Client: A lone tryptophan sits among the strands of the site I'm interested in, on a VOC domain-containing protein from Cyanophyceae. What would a nanobody need to bind there?

Here is the target, possibly one domain of the full protein: MLPNPQPRFSGGSNIALKIPRFRFAKTVAFYRDTLRLPYLGQRDTSHVFQFGAMRLWLDEVPHYSQADVWLELSTNDLEGAVAYLTAAQTPVRDELEPLGDFRGHWISDPSGVVHLLSQNEEAQTV

And here is the starting nanobody: QVQLVESGGGLVQPGRSLRLSCAASGYTIKDDSNAWYRQAPGKQRELVASIDIDGITYYADSVKGRFTISRDNGKNTVYLQMNSLKPEDTAVYYCNVVLRDYWGQGTQVTVSS

Structure prediction before any mutation:
């Protein structure tokens, strides 16, 4: 593998819909019961479906007036990507939502679209 | 550190059975949904089966009735029982912890006469 000083980016495999509370139950029922997409389960208020090659996460947000879409970017070098993006005036936005023990950061593109920036790595480590 | 280690793959004849195991460490499997995916050469990775925290299961149409996902919370292990194997089941099988998005390294299943 050749060294590369600039981090590489690719589209990730997760999409989140941030859905207003007043539409949340109906939207979950739409995907689960009307479309009958493969339902992978629920954690807290998030419902997860297989969505083609991606996963679709339905998240309830209490005070939104309309739905929003959050995307994912994968990188080969998470720490380098954060430094690179910060220098390009795209600082991390980790105040938007806690990530717990997941290795990643939130960023916004110039249009304000939120992206999860995640490390492309194997699940096993030394 | 979280690890998922798949085992139980191998070369088998059509019509035979295999049982895949996914042993988890550094994480408690009952706290998330668990899934098995597979990827054949030249194809996208596809969902095979899942089990949520309440024990509700999903199966892809291509494996329904032949494969069974289960888990043993005492052993922190997820299983995939694969019966009546067909050549079309040949793939690398991966276990996955759904909401935390942890993946194993995969185990090869080859069904060939």
């Amino acid at each position: 593998m050749l060294p590369n000083p600039q981090p590489r980016f690719s589209g990730g495999s997760n999409i989140a819909l941030k859905i207003p509370r007043f539409r949340f139950a109906k939207t979950v029922a739409f995907y689960r019961d009307t479309l009958r997409l493969p339902y992978l389960g629920q954690r807290d208020t998030s419902h997860v479906f297989q969505f083609g090659a991606m996963r679709l996460w339905l998240d309830e947000v209490p005070h939104y007036s309309q739905a929003d879409v959050w995307l994912e970017l994968s990188t080969n070098d998470l720490e380098g990507a954060v430094a690179y993006l910060t220098a390009a005036q795209t600082p991390v936005r980790d105040e938007l939502e806690p990530l717990g023990d997941f290795r990643g950061h939130w960023i916004s593109d110039p249009s304000g679209v939120v992206h999860l920036l995640s490390q492309n790595e194997e699940a096993q480590t030394v | 550190q979280v690890q998922l280690v798949e085992s139980g793959g191998g070369l088998v004849q059509p019509g035979r059975s295999l049982r895949l195991s996914c042993a988890a460490s550094g994480y408690t499997i009952k706290d998330d949904s668990n899934a098995w995916y597979r990827q054949a050469p030249g194809k996208q990775r596809e969902l095979v089966a899942s089990i949520d925290i309440d024990g509700i299961t999903y199966y892809a149409d291509s494996v329904k009735g032949r494969f069974t996902i289960s888990r043993d919370n005492g052993k922190n292990t997820v299983y995939l029982q694969m019966n009546s194997l067909k050549p079309e089941d040949t793939a690398v099988y991966y276990c996955n912890v759904v909401l935390r998005d942890y993946w194993g390294q995969g185990t090869q299943v080859t069904v060939s006469s």

Consultant: Every structure and outcome I describe is computed, not measured. Numbering runs sequentially along each chain, without an antibody scheme. Each round is compared with the best design so far, the reference. At first that is your starting nanobody, which has no reliable predicted placement on the target.

Client: Before I put the binder mutation D52Y on the order sheet, does it hurt binding?

Consultant: Yes, predicted binding suffers, so we keep the starting design. This CDR2 mutation trades a small acid for a large aromatic ring. Neither version settles convincingly on the target, so contacts can't explain the loss.

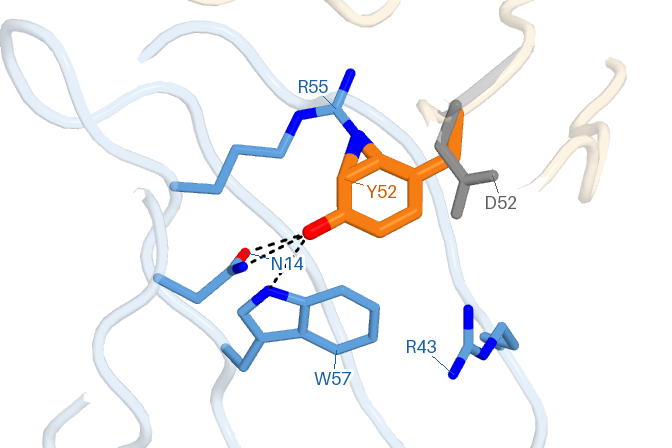
D52Y is shown with the old binder laid onto the new pose, the old side chain gray, the new one orange, and target N14, R43, R55 and W57 blue. These views use one predicted model apiece and draw its polar contacts as dashes; only those that persist from model to model count as bonds in the text.

Client: Does I53S, next door, undermine the reference?

Consultant: No, it keeps pace in the predictions. The small, polar serine finds no lasting partner on the target, and the isoleucine version is too uncertainly placed for comparison. With no gain, I53 stays.

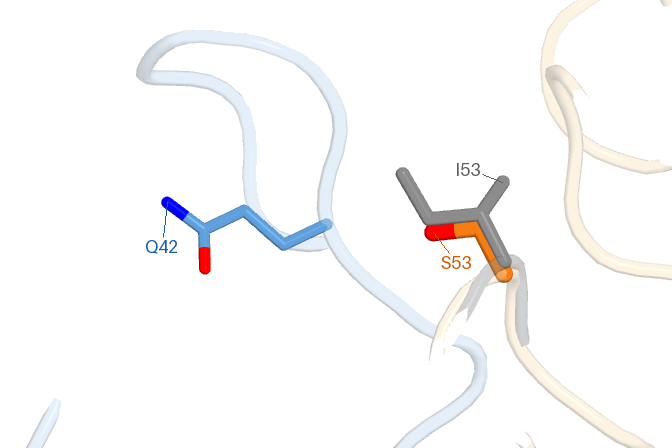
I53S is shown with target Q42.

Client: Would Y58I help or hurt the interaction?

Consultant: It is predicted to help, and it becomes the reference. The binder now has a credible placement, with I58 of CDR2 resting against the target's loop residues P38 and Y39. A compact hydrophobic side chain may fit against those rings more easily than tyrosine does.

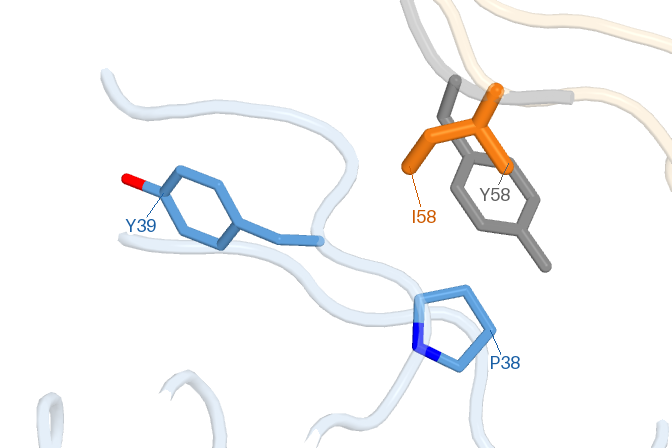
Y58I is shown with target P38 and Y39.

Client: True or false: relative to the reference, D31L would favor binding.

Consultant: False; it is expected to disfavor binding strongly, so D31 stays. This CDR1 aspartate only grazes target R43, yet with leucine the binder's placement becomes uncertain. So light a contact hardly explains the loss, though a greasy side chain may be unwelcome at the polar edge of the interface.

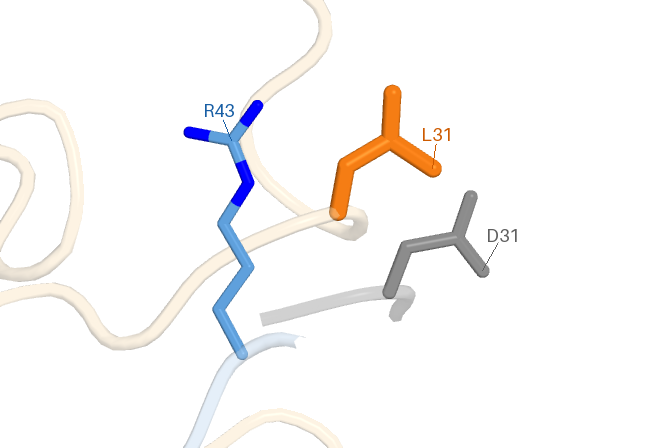
D31L is shown with target R43.

Client: Could L99F boost affinity for the target?

Consultant: Yes, the prediction is for stronger binding, and F99 joins the reference. In CDR3, L99 lies against target Q42, R43, V48 and that tryptophan, W57. Phenylalanine keeps those partners and also reaches G41 and S46, suggesting that its broad ring covers this patch of strands more fully. Binder D32 gains a salt bridge to target R43 as well.

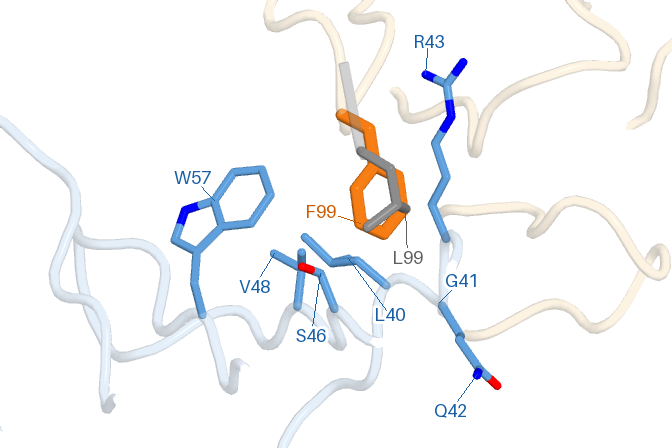
L99F is shown with target L40, G41, Q42, R43, S46, V48 and W57.

Client: Before I order R100D, tell me: does it hurt binding?

Consultant: No, it actually helps predicted binding, and we carry it forward. R100 in CDR3 holds a positive charge close to the target's equally positive R43. Aspartate forms a salt bridge with that arginine, so the gain probably comes from turning repulsion into attraction.

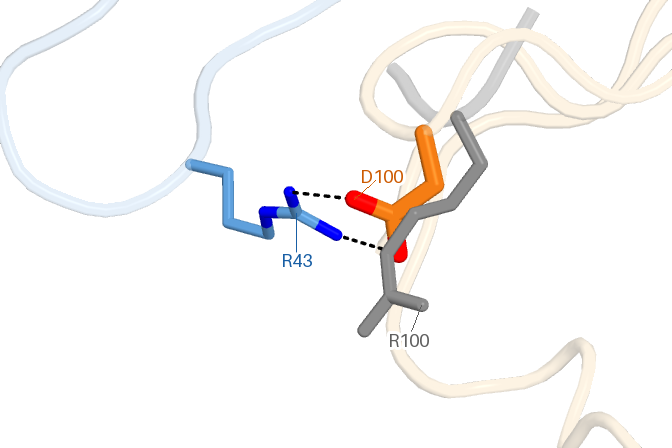
R100D is shown with target R43.

Client: Does K30S undermine what the reference already does well?

Consultant: No, modelled binding holds about level. Neither lysine nor serine at this CDR1 position engages the target consistently, which may be why removing the charge matters so little. The reference keeps K30.

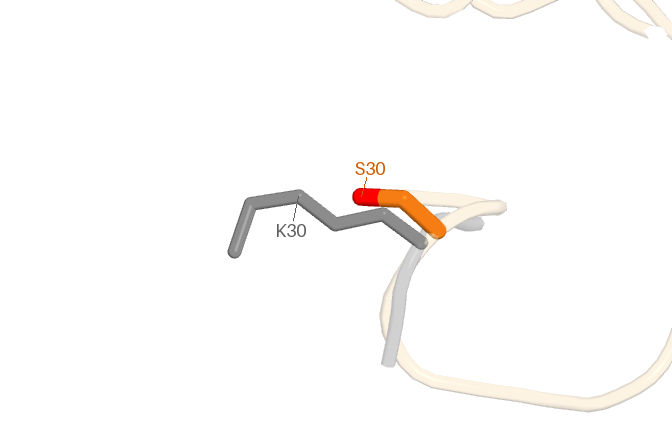
K30S is shown with no target residue close enough to draw.

Client: Would D31N help or hurt?

Consultant: Neither, really, by the predictions, so D31 remains. Asparagine brushes target R43 just as aspartate does. It is similar in size and still polar, but neutral, so lost charge alone seems unlikely to explain the earlier leucine result.

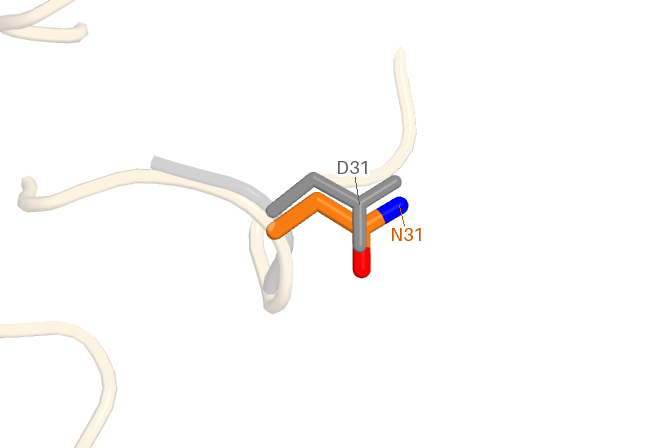
D31N is shown with no target residue near enough to include.

Client: True or false: D100Y would favor binding over the reference.

Consultant: False; computed binding weakens, and we keep the aspartate. Tyrosine gives up the salt bridge to target R43 and leans against the target's D101 instead. That contact apparently can't make up for the missing charge pair.

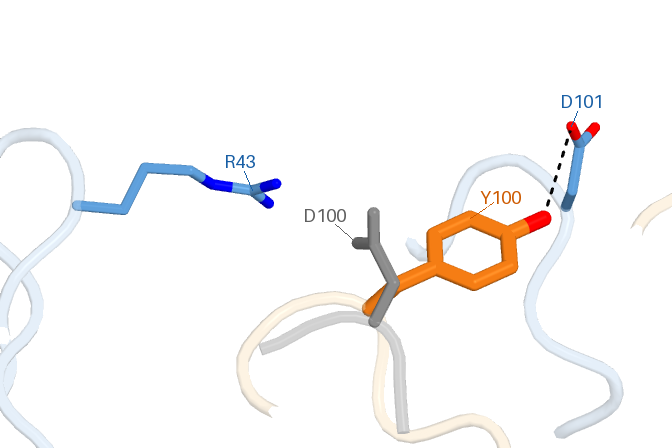
D100Y is shown with target R43 and D101.

Client: Could going back to leucine with F99L boost affinity, now that the binder has D100?

Consultant: No, it is predicted to reduce binding, so F99 stays. Leucine still meets target Q42, R43, V48 and W57 but no longer reaches G41 or S46. Elsewhere, binder I53 loses its contact with target R43, while binder Q44 gains one with target A53. The ring's advantage seems to hold with either charge beside it.

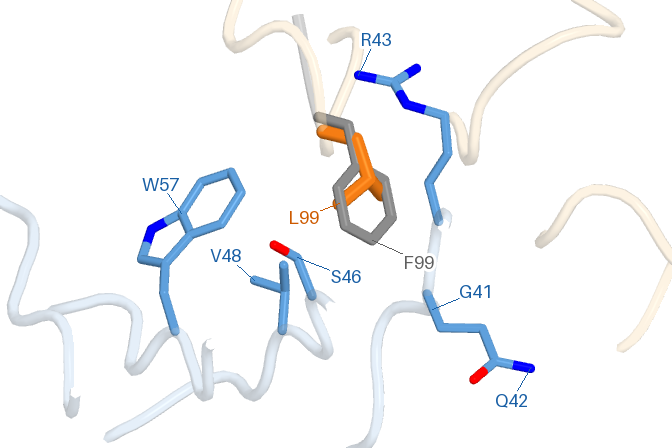
F99L is shown with target G41, Q42, R43, S46, V48 and W57.

Client: Before D31E goes on the order sheet, does it hurt binding?

Consultant: No, it's essentially neutral in the predictions. Where aspartate only skims target R43, the glutamate version makes a hydrogen bond to it involving the backbone. An added bond need not bring a net gain, since exposed polar groups already bond with water. The reference is unchanged.

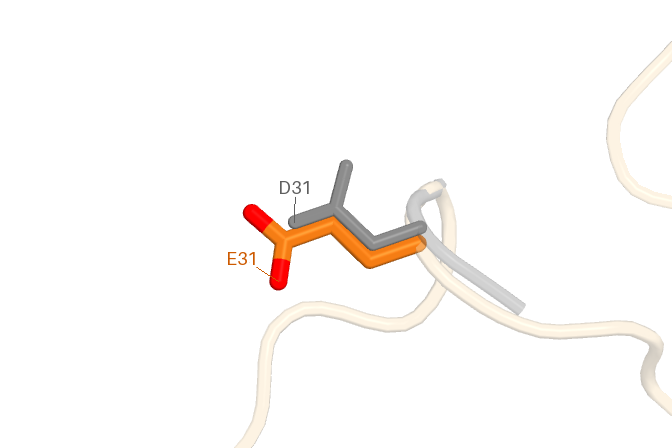
D31E is shown with no target residue within drawing distance.

Client: Does F99Y undermine what the reference does well?

Consultant: Yes, it undermines predicted binding, and we leave it out. Tyrosine touches the same target residues as phenylalanine and adds hydrogen bonds to the backbone of G41, Q42, R43 and S46. Binder D31 also gains a backbone hydrogen bond to target R43. The contacts alone don't explain the loss; perhaps fitting the hydroxyl in and stripping away its water costs more than those bonds repay.

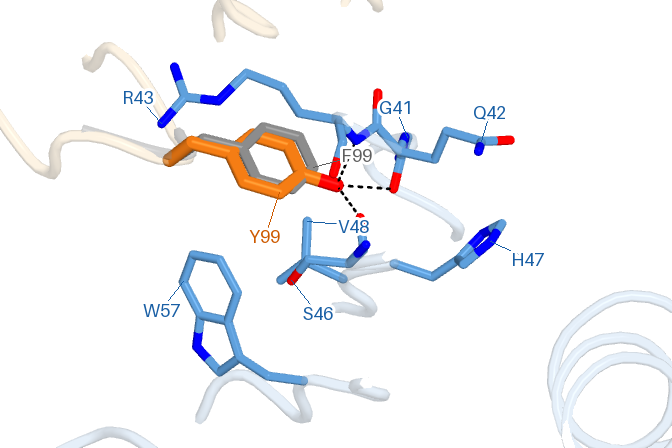
F99Y is shown with target G41, Q42, R43, S46, H47, V48 and W57.

Client: Would F99E help or hurt the interaction?

Consultant: Hurt, and by a wide predicted margin, so phenylalanine stays. With the ring gone, the binder no longer has a dependable placement. An acid might look attractive near target R43, but this position also faces V48 and W57, which probably make poor surroundings for a charge.

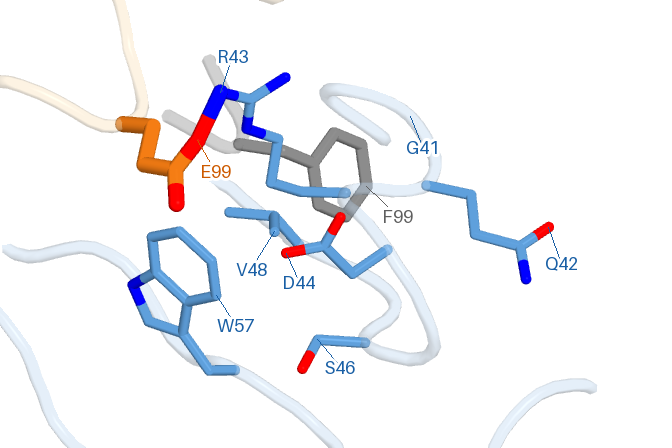
F99E is shown with target G41, Q42, R43, D44, S46, V48 and W57.

Client: True or false: relative to the reference, V98S would favor binding.

Consultant: False; modelled binding is far worse, and V98 is retained. This CDR3 valine nestles against target L40, V48 and R55 and makes a backbone hydrogen bond to R55. With serine, it is unclear where the binder sits at all. A small polar group is presumably a poor substitute against those nonpolar surfaces.

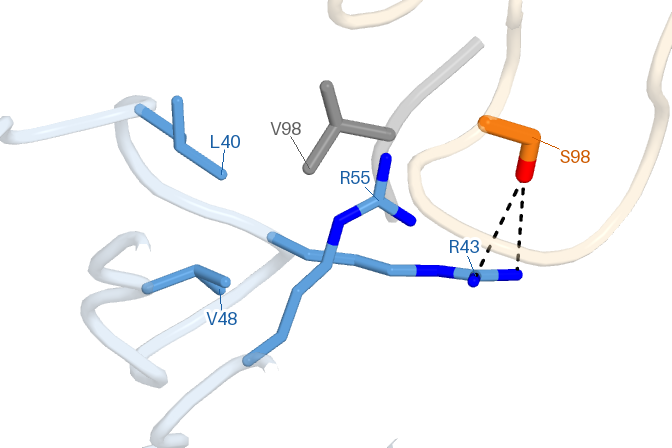
V98S is shown with target L40, R43, V48 and R55.

Client: Could V98A boost affinity?

Consultant: No, it is expected to reduce binding sharply, so valine stays again. Alanine also leaves the binder without a clear placement. Since it is nonpolar, this round suggests that serine's hydroxyl isn't the whole problem. Both replacements lack the branched bulk that valine sets against target L40, V48 and R55.

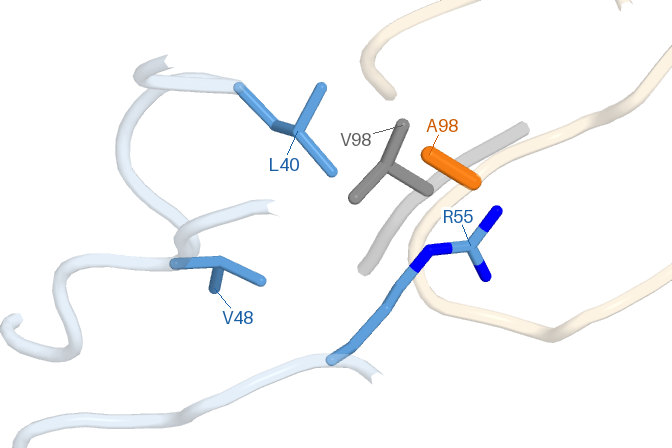
V98A is shown with target L40, V48 and R55.

Client: Before I add S50N to the order, does it hurt binding?

Consultant: No, predicted binding is about the same. S50 in CDR2 makes only glancing contact with target Y39 and L40. Asparagine rests on L40 and hydrogen-bonds to its backbone, while binder D31 picks up a backbone hydrogen bond to target R43. These added contacts bring no clear benefit, so the reference keeps serine.

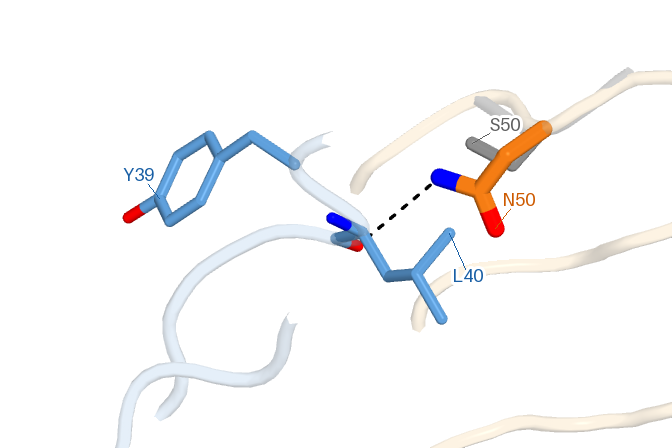
S50N is shown with target Y39 and L40.

Client: Does N96E undermine the reference?

Consultant: Yes, severely, according to the predictions, and N96 stays. This CDR3 asparagine hydrogen-bonds to target R55. Glutamate makes a salt bridge there instead, but binder V98 loses its packing against the same arginine. My inference is that the longer, charged side chain disturbs the fit around R55, so a new charge pair has to be weighed against what it displaces.

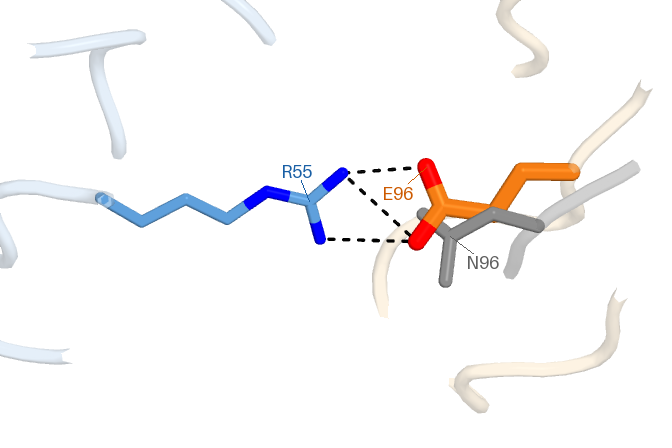
N96E is shown with target R55.

Client: Would F99V help or hurt?

Consultant: Hurt, with a large drop in computed binding, so it isn't adopted. Valine still touches target Q42 and R43 but loses G41, S46, V48 and W57. Binder I53 also loses its packing against target R43, as does binder V98 against target R55. Valine seems too short to span the patch, and its neighbors may loosen as a result.

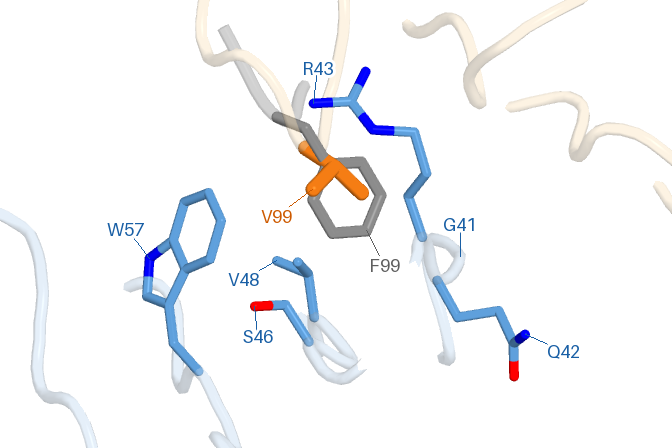
F99V is shown with target G41, Q42, R43, S46, V48 and W57.

Client: Which design comes out best overall?

Consultant: The one carrying Y58I, L99F and R100D. Its predicted binding is far better than that of the starting design, and its interface is modelled with confidence, though whether it really binds is unknown.

Its sequence is: QVQLVESGGGLVQPGRSLRLSCAASGYTIKDDSNAWYRQAPGKQRELVASIDIDGITIYADSVKGRFTISRDNGKNTVYLQMNSLKPEDTAVYYCNVVFDDYWGQGTQVTVSS

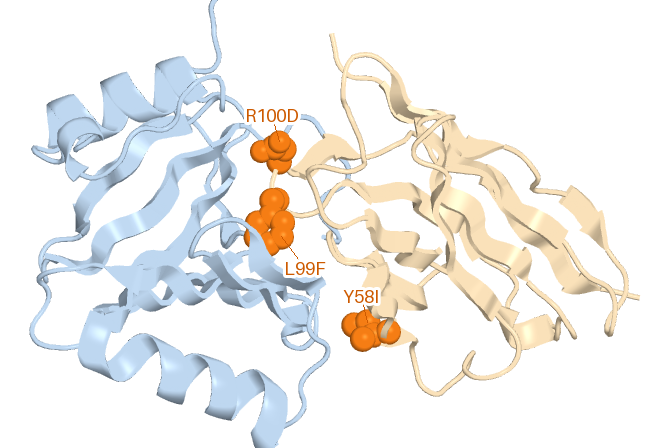
The whole final complex is shown with the target pale blue, the binder pale orange, and the side chains changed by Y58I, L99F and R100D as orange spheres.

Client: So what does this target want from a binder?

Consultant: The predictions favor a hydrophobic center in CDR3, with valine at 98 against target L40, V48 and R55, and phenylalanine at 99 spanning the strand patch that includes V48 and W57. In CDR2, they prefer isoleucine to tyrosine at 58, against target P38 and Y39.

Around that center, they favor well-placed partners for the target's arginines. Target R43 pairs with an aspartate at binder position 100, and target R55 does better with a neutral asparagine at 96 than with glutamate. The modelled interface also has salt bridges from binder D32 to target R43 and from binder D101 to target R55. Binder S33 hydrogen-bonds to the backbone of target L40, while in the framework Y37 meets target Q50 and R55, and L47 meets target L40 and Q50. No round tests those supporting residues.

The predictions tolerate serine at binder position 30, asparagine at 50, and asparagine or glutamate at 31. They argue against shrinking 98, putting a smaller or more polar residue at 99, using arginine or tyrosine at 100, or placing leucine at 31. Tyrosine at 52 is also disfavored, at least in the starting design. Above all, they favor preserving the close nonpolar fit over adding hydrogen bonds or salt bridges at its expense.